Side-chain swaps at the interface of a nanobody and a bacterial DUF600 family protein

The starting design was a 126-residue nanobody, modelled with its CDR loops and part of its framework lying across the strands of a bacterial DUF600 family protein and reaching the neighbouring helices.

Target sequence: MTVDEIYLNIGRSIVNAIEDESWSEAKLNIEVVGTGVVSYNGEYTTDNNEVKNISVRNISRDIRNWIRELHDITTEGDSNKWNKAIFNLNAQGKFNMEFIWDQELHDEIVRLSKE

Starting nanobody: QVQLVESGGGLVQPGGSLRLSCAASGFPIDDYLVNWVGWFRQAPGQGLEAVAAIEGSEGDLYYADSVKGRFTISRDNSKNTLYLQMNSLRAEDTAVYYCAAALLIPGRGYRRLRYWGQGTLVTVSS

Backbone model:
Amino acid sequence: MTVDEIYLNIGRSIVNAIEDESWSEAKLNIEVVGTGVVSYNGEYTTDNNEVKNISVRNISRDIRNWIRELHDITTEGDSNKWNKAIFNLNAQGKFNMEFIWDQELHDEIVRLSKE
Amino acid sequence: QVQLVESGGGLVQPGGSLRLSCAASGFPIDDYLVNWVGWFRQAPGQGLEAVAAIEGSEGDLYYADSVKGRFTISRDNSKNTLYLQMNSLRAEDTAVYYCAAALLIPGRGYRRLRYWGQGTLVTVSS
Repeated sequence: MTVDEIYLNIGRSIVNAIEDESWSEAKLNIEVVGTGVVSYNGEYTTDNNEVKNISVRNISRDIRNWIRELHDITTEGDSNKWNKAIFNLNAQGKFNMEFIWDQELHDEIVRLSKE
Repeated sequence: QVQLVESGGGLVQPGGSLRLSCAASGFPIDDYLVNWVGWFRQAPGQGLEAVAAIEGSEGDLYYADSVKGRFTISRDNSKNTLYLQMNSLRAEDTAVYYCAAALLIPGRGYRRLRYWGQGTLVTVSS
């Protein structure tokens, strides 16, 4: 899949997972540990400015495979390393992806190997 | 308190087999709030590699390409224990192996916490 196709699949999965009909903003917080184990959690904001969790049971089971493929594509050749990401989506269907290098997450793993 | 305790590492010849165990306490290993539970390894001078994981409460399996067909991850929910069966071992499988889990903690939003075992050494040498 292309990066754009992955983003569309992630966005579609988030929209389908939200149980409220009136929401303004959503995000999916992503972590990749090691070379391929993925964790995620999602949240959305209602039109009343209440922040709610997206039920992890409602998110597509394919999402981890999409994130692994995205990670492989975007970090090829070590040019753009990341171990966290935030996928932001609004109710109008506009989205962006923020890639993050969390040094504390990296150091957590290095510390385990030296202890 | 969450705790992960590995056992079963040791010295084994190439082509041999070994079974690692990880006793989990403080959470049910099959809880829907378990984002993943799995095995990682670190060889000398290398970064941490994800080996195998059970992802989500429905038990979707992840394997690194380097171990597919040779390693099998499983869990015994009645014993709250994660296993890694390693067959057809090769010298390049030599590493410290870590049991780990990522848990979602409910509150005003989910917090994600990661827990690591202390590691168990597997050495594959003739």

All structures and binding effects described here were computed, not measured. Residues are numbered sequentially along each chain, not by an antibody scheme.

The binder's W36 and F40 covered a hydrophobic patch formed by target V33 and V37, while binder N35 hydrogen-bonded to the backbone of target Y40. Charged regions flanked this centre. In CDR2, E55 paired with target R68, and E58 and D60 with target R61. In CDR3, R112 paired with target E31, and R114 with target E31 and E108. Each trial was made on, and compared with, the best design so far, called the incumbent.

In trial 1 the binder was altered by R112I, and its predicted grip on the target tightened. The arginine had formed a salt bridge with target E31 and a hydrogen bond to target N41. Isoleucine gave these up but stayed against target S39, and binder N35 gained a hydrogen bond to target R64. A compact, branched side chain may suit this strand surface better than a long, charged one. The swap was carried forward.

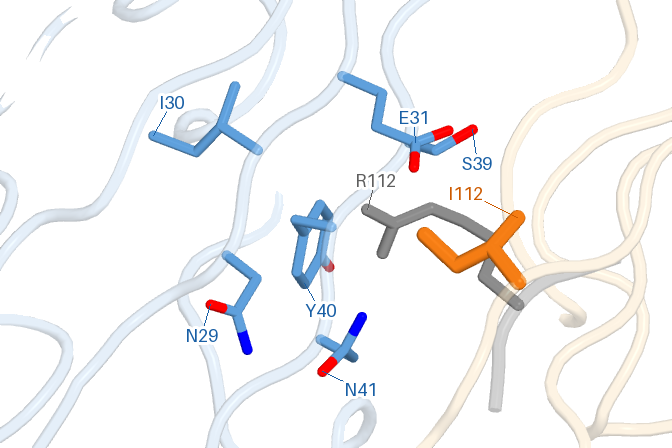
R112I beside target E31, S39 and N41, with the old side chain in gray, the new one in orange and target residues in blue. Each close-up shows one of several predicted models, with close polar atoms joined by dashes; the description keeps to bonds found in a majority of the models.

Trial 2, G109E, was annotated as affinity-reducing in the prediction. The CDR3 glycine had only grazed target E43 and N53, whereas glutamate lay against E43, where the like charges probably repelled each other. Glycine was retained.

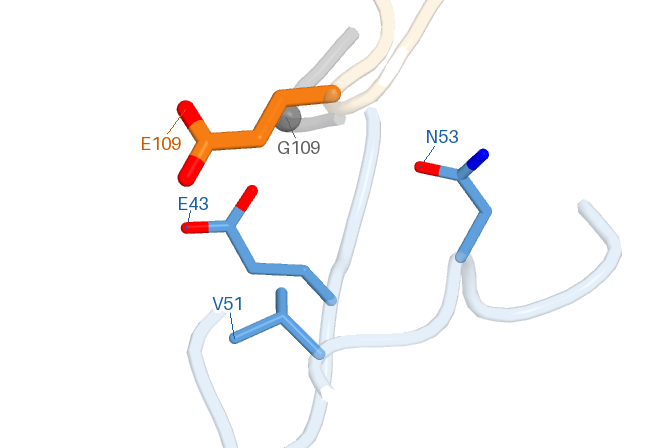
G109E with target E43, V51 and N53.

Trial 3 predicted that if R114Q were made, binding would be compromised. Glutamine hydrogen-bonded to target E31 but lacked the arginine's salt bridges to target E31 and E108 and its contact with target L105. Framework contacts with target L112 and S113 also disappeared. This acidic site appeared to favor a positive charge, and R114 stayed.

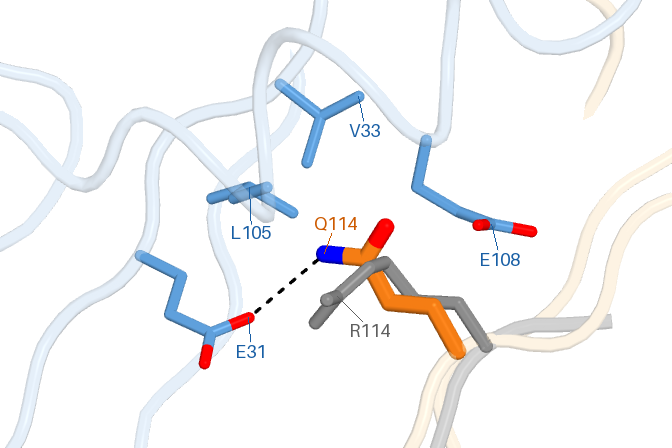
R114Q among target E31, V33, L105 and E108.

Trial 4 altered the binder by N35Y+E58A+R114L, and its modelled grip loosened greatly. In the incumbent, N35 had bonded to target Y40 and R64, E58 to target R61, and R114 to target E31 and E108. The variant could not be placed reliably on the target, so its contacts were unknown and the loss could not be divided among the swaps. All were discarded.

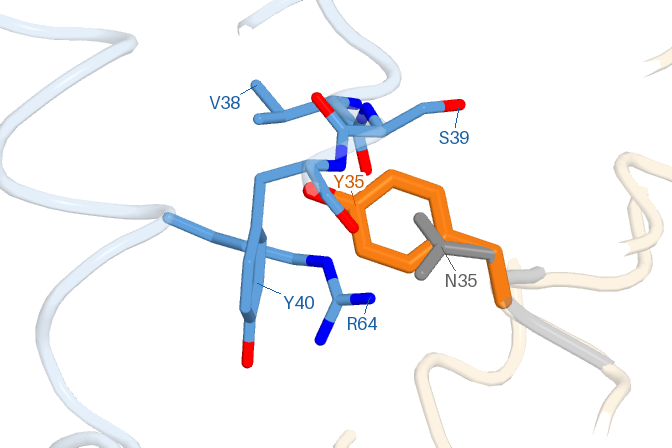
N35Y near target S39, Y40 and R64, with the variant laid onto the earlier design's pose.

The computed annotation for trial 5, E55Q, was affinity-reducing. Glutamine remained against target R64 and hydrogen-bonded to it, but lost the glutamate's salt bridge with target R68 and its bond to the backbone of target V38. Binder F40 and A50 also lost contacts with target G34. Because the two side chains are similar in size, the missing charge was a likely cause. The incumbent kept E55.

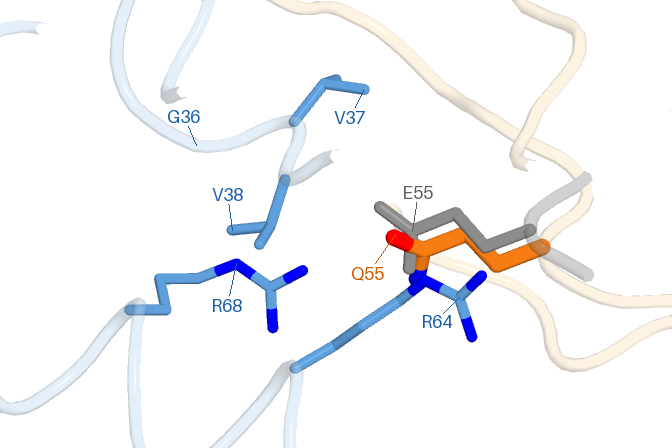
E55Q with target V38, R64 and R68.

If E55D+Y110L were made, trial 6 predicted, binding would be severely compromised. Aspartate formed salt bridges with target R64 and R68 but no longer bonded to the target V38 backbone, and the framework contacts with target G34 were lost. Leucine at binder position 110 touched target N29 and E31, where tyrosine had touched N41 and N53. Reach may matter as well as charge at position 55, although neither swap was tested alone. Neither was kept.

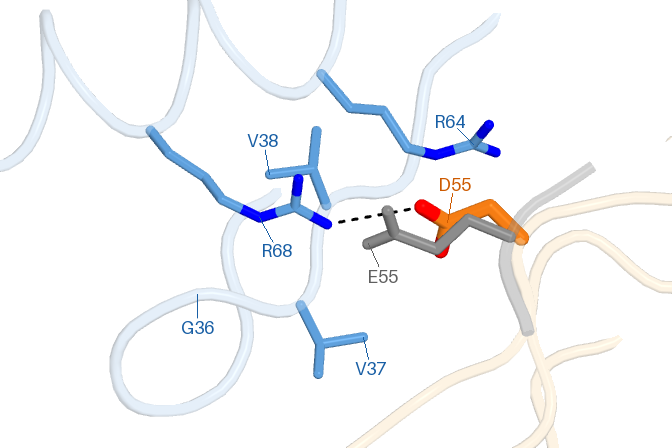
E55D with target V38, R64 and R68.

Trial 7 changed the binder by L104N+I112R, which loosened its predicted grip sharply. Leucine had rested on target V56, while asparagine merely brushed target Y40. The restored arginine regained its salt bridge with target E31, but the framework again parted from target G34. Given trial 1, the reversion probably contributed, and losing the leucine's hydrophobic contact may have added to the cost. The incumbent stood.

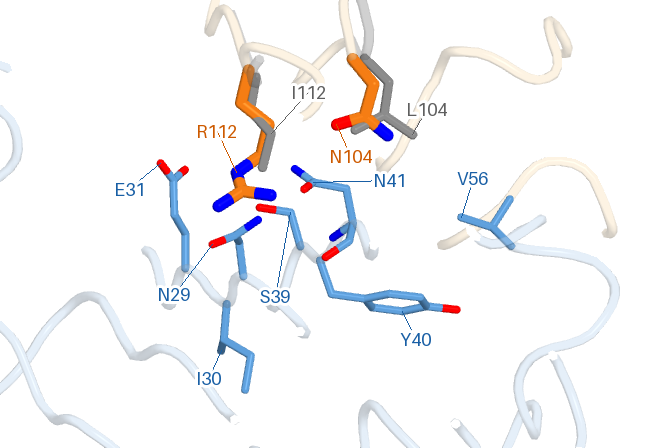
I112R and L104N with target E31, S39, Y40 and V56.

Trial 8, R114L, was computed to be strongly affinity-reducing. Leucine reached target V33, but the salt bridges to target E31 and E108 were gone, as were the framework contacts with target G34. Together with R114Q, this suggested that neither a neutral polar group nor a hydrophobic one could replace the charge. The swap, which might also explain much of trial 4, was dropped.

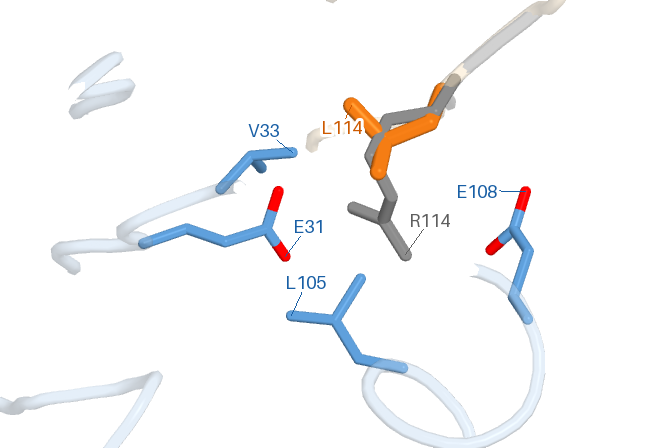
R114L among target E31, V33, L105 and E108.

According to trial 9, if P28S+N35Q were made, binding would be expected to improve. Neither proline nor serine at binder position 28 engaged the target consistently. Glutamine at position 35 reproduced the asparagine's contact with target S39 and its hydrogen bonds to target Y40 and R64, while binder W36 ceased to pack against target S39. These contacts did not explain the gain, and both swaps entered the incumbent together.

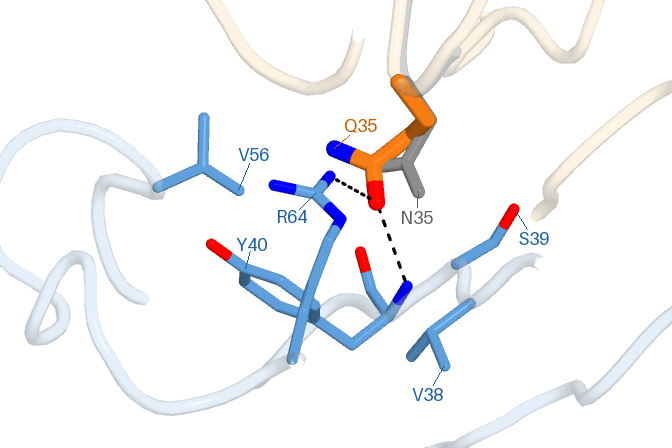
N35Q with target S39, Y40 and R64.

In trial 10 the binder was altered by I112M, and its predicted hold weakened. Methionine touched target E31, S39 and Y40, just as isoleucine did in this incumbent, but binder A50 lost its contacts with target G34 and V37. As with arginine, a longer and more flexible side chain may have seated the binder less well. Isoleucine remained.

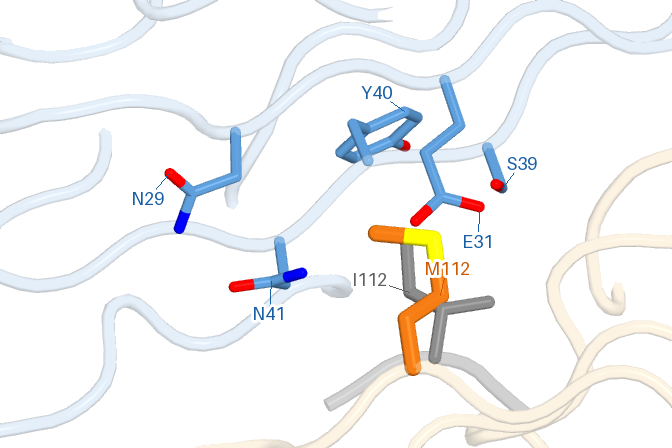
I112M against target E31, S39 and Y40.

The predicted annotation for trial 11, W36N, was roughly affinity-neutral. Asparagine lost the tryptophan's contact with target V33, kept that with V37 and the hydrogen bond to S39, and added a bond to the target V38 backbone. Elsewhere, binder E55 lost its own bond to that backbone, and binder Q35 lost a bond to target R64. Gains and losses may have cancelled, and the incumbent was unchanged.

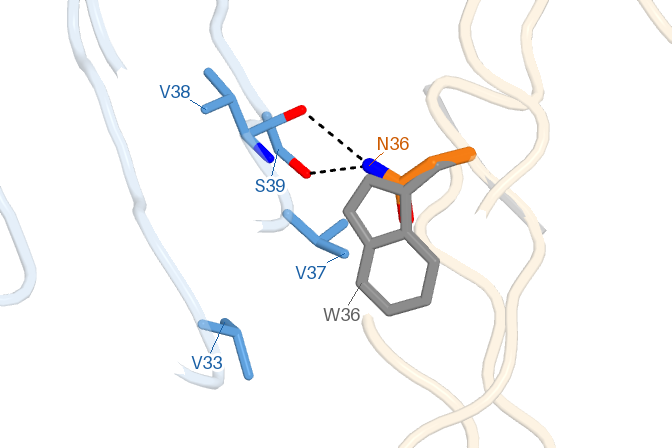
W36N with target V33, V37, V38 and S39.

Trial 12 predicted that making W36F+R108Y+Y110Q would improve binding. Phenylalanine retained only target V37 of the tryptophan's partners, giving up V33 and S39. Binder position 108 made no lasting contact before or after. Q110, like the tyrosine in the incumbent, lay against target N53 and bonded through its backbone to target N41. No new contact accounted for the gain and no single swap could be credited, so all three were carried forward as a set.

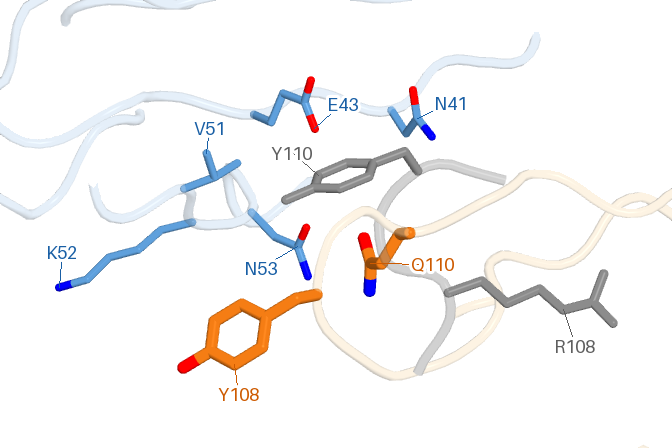
Y110Q and R108Y near target N41, E43 and N53.

Trial 13 altered the binder by Q110T, thereby loosening its modelled grip. Threonine only skimmed target N41, without the backbone hydrogen bond or the contact with target N53. The short, branched residue may have lacked the reach, or shifted the loop backbone. Glutamine was kept.

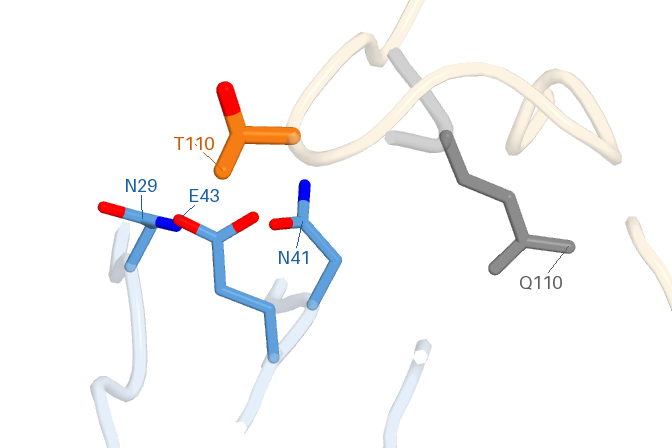
Q110T near target N29, N41 and E43, with the old binder laid onto the new pose.

Trial 14, L113R, was annotated as affinity-enhancing in the prediction. Neither side chain at this CDR3 position touched the target persistently, so the contacts offered no explanation. An effect on loop shape or a longer-range attraction to acidic target residues was possible. The swap joined the incumbent.

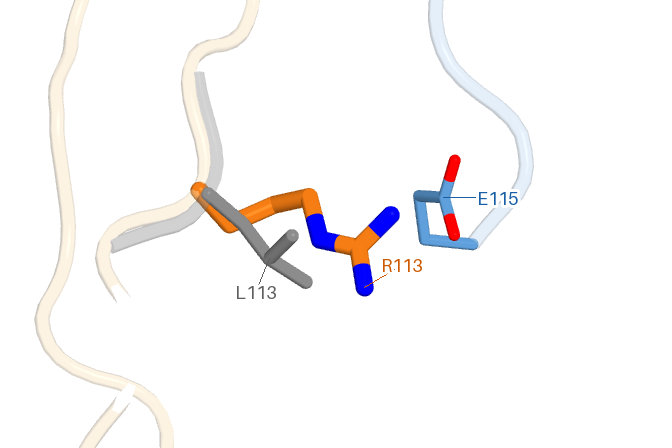
L113R with target E115.

If G56Y+E58T+D60G were made, trial 15 predicted, binding would be greatly compromised. Binder G56 had lightly touched target R64, whereas tyrosine found no stable partner. Threonine stayed against target R61 and bonded to it through its backbone, but the salt bridges from binder E58 and D60 vanished, along with framework contacts to target G34. Lost charge pairing was a plausible cause, though adding and removing glycines could also have reshaped CDR2. The variant was set aside.

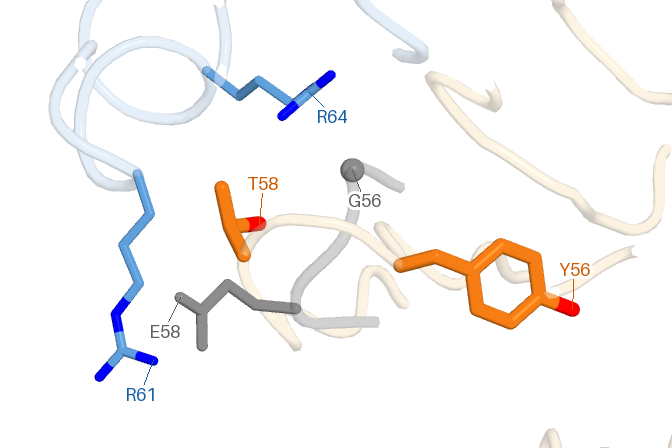
E58T and G56Y with target R61 and R64.

The best design overall was the incumbent from trial 14, which carried P28S+N35Q+W36F+R108Y+Y110Q+R112I+L113R. It was predicted to bind far better than the starting nanobody, and its interface was modelled with confidence.

Final nanobody: QVQLVESGGGLVQPGGSLRLSCAASGFSIDDYLVQFVGWFRQAPGQGLEAVAAIEGSEGDLYYADSVKGRFTISRDNSKNTLYLQMNSLRAEDTAVYYCAAALLIPGYGQRIRRYWGQGTLVTVSS

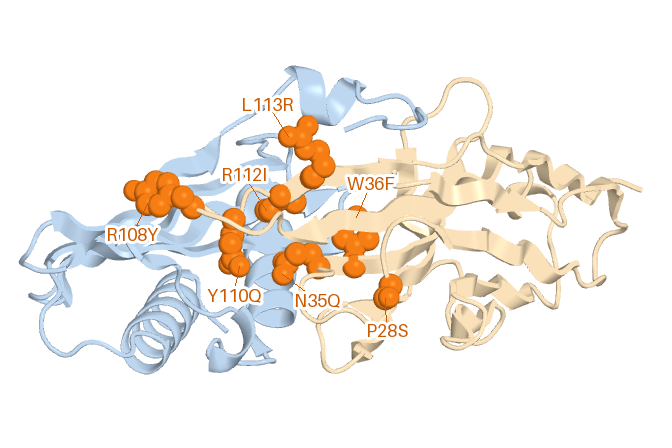
The whole final complex, with the target in pale blue, the binder in pale orange and the side chains that differ from the start as orange spheres.

Taken together, the predictions favored a binder that covered the target's hydrophobic centre and matched the charges on either side. Binder F36, F40, A53, Y62 and W116 surrounded target V33 and V37, although position 36 did not need a large ring. On the target's basic side, the preference was for glutamate at binder position 55, facing target R64 and R68, and probably for acids at 58 and 60, facing target R61. On the acidic side it was for arginine at binder position 114, between target E31 and E108.

Along the strands, the predictions favored a compact isoleucine at binder position 112 over arginine or methionine, and glutamine over threonine at 110. An amide at 35 and leucine at 104 were supported only by combined swaps, while arginine at 113 helped without a direct contact. The changes to avoid were removing the charge at binder position 55 or 114, placing an acid at 109 beside target E43, and probably anything that lifted binder F40 and A50 from target G34, a loss shared by many of the variants predicted to bind more weakly.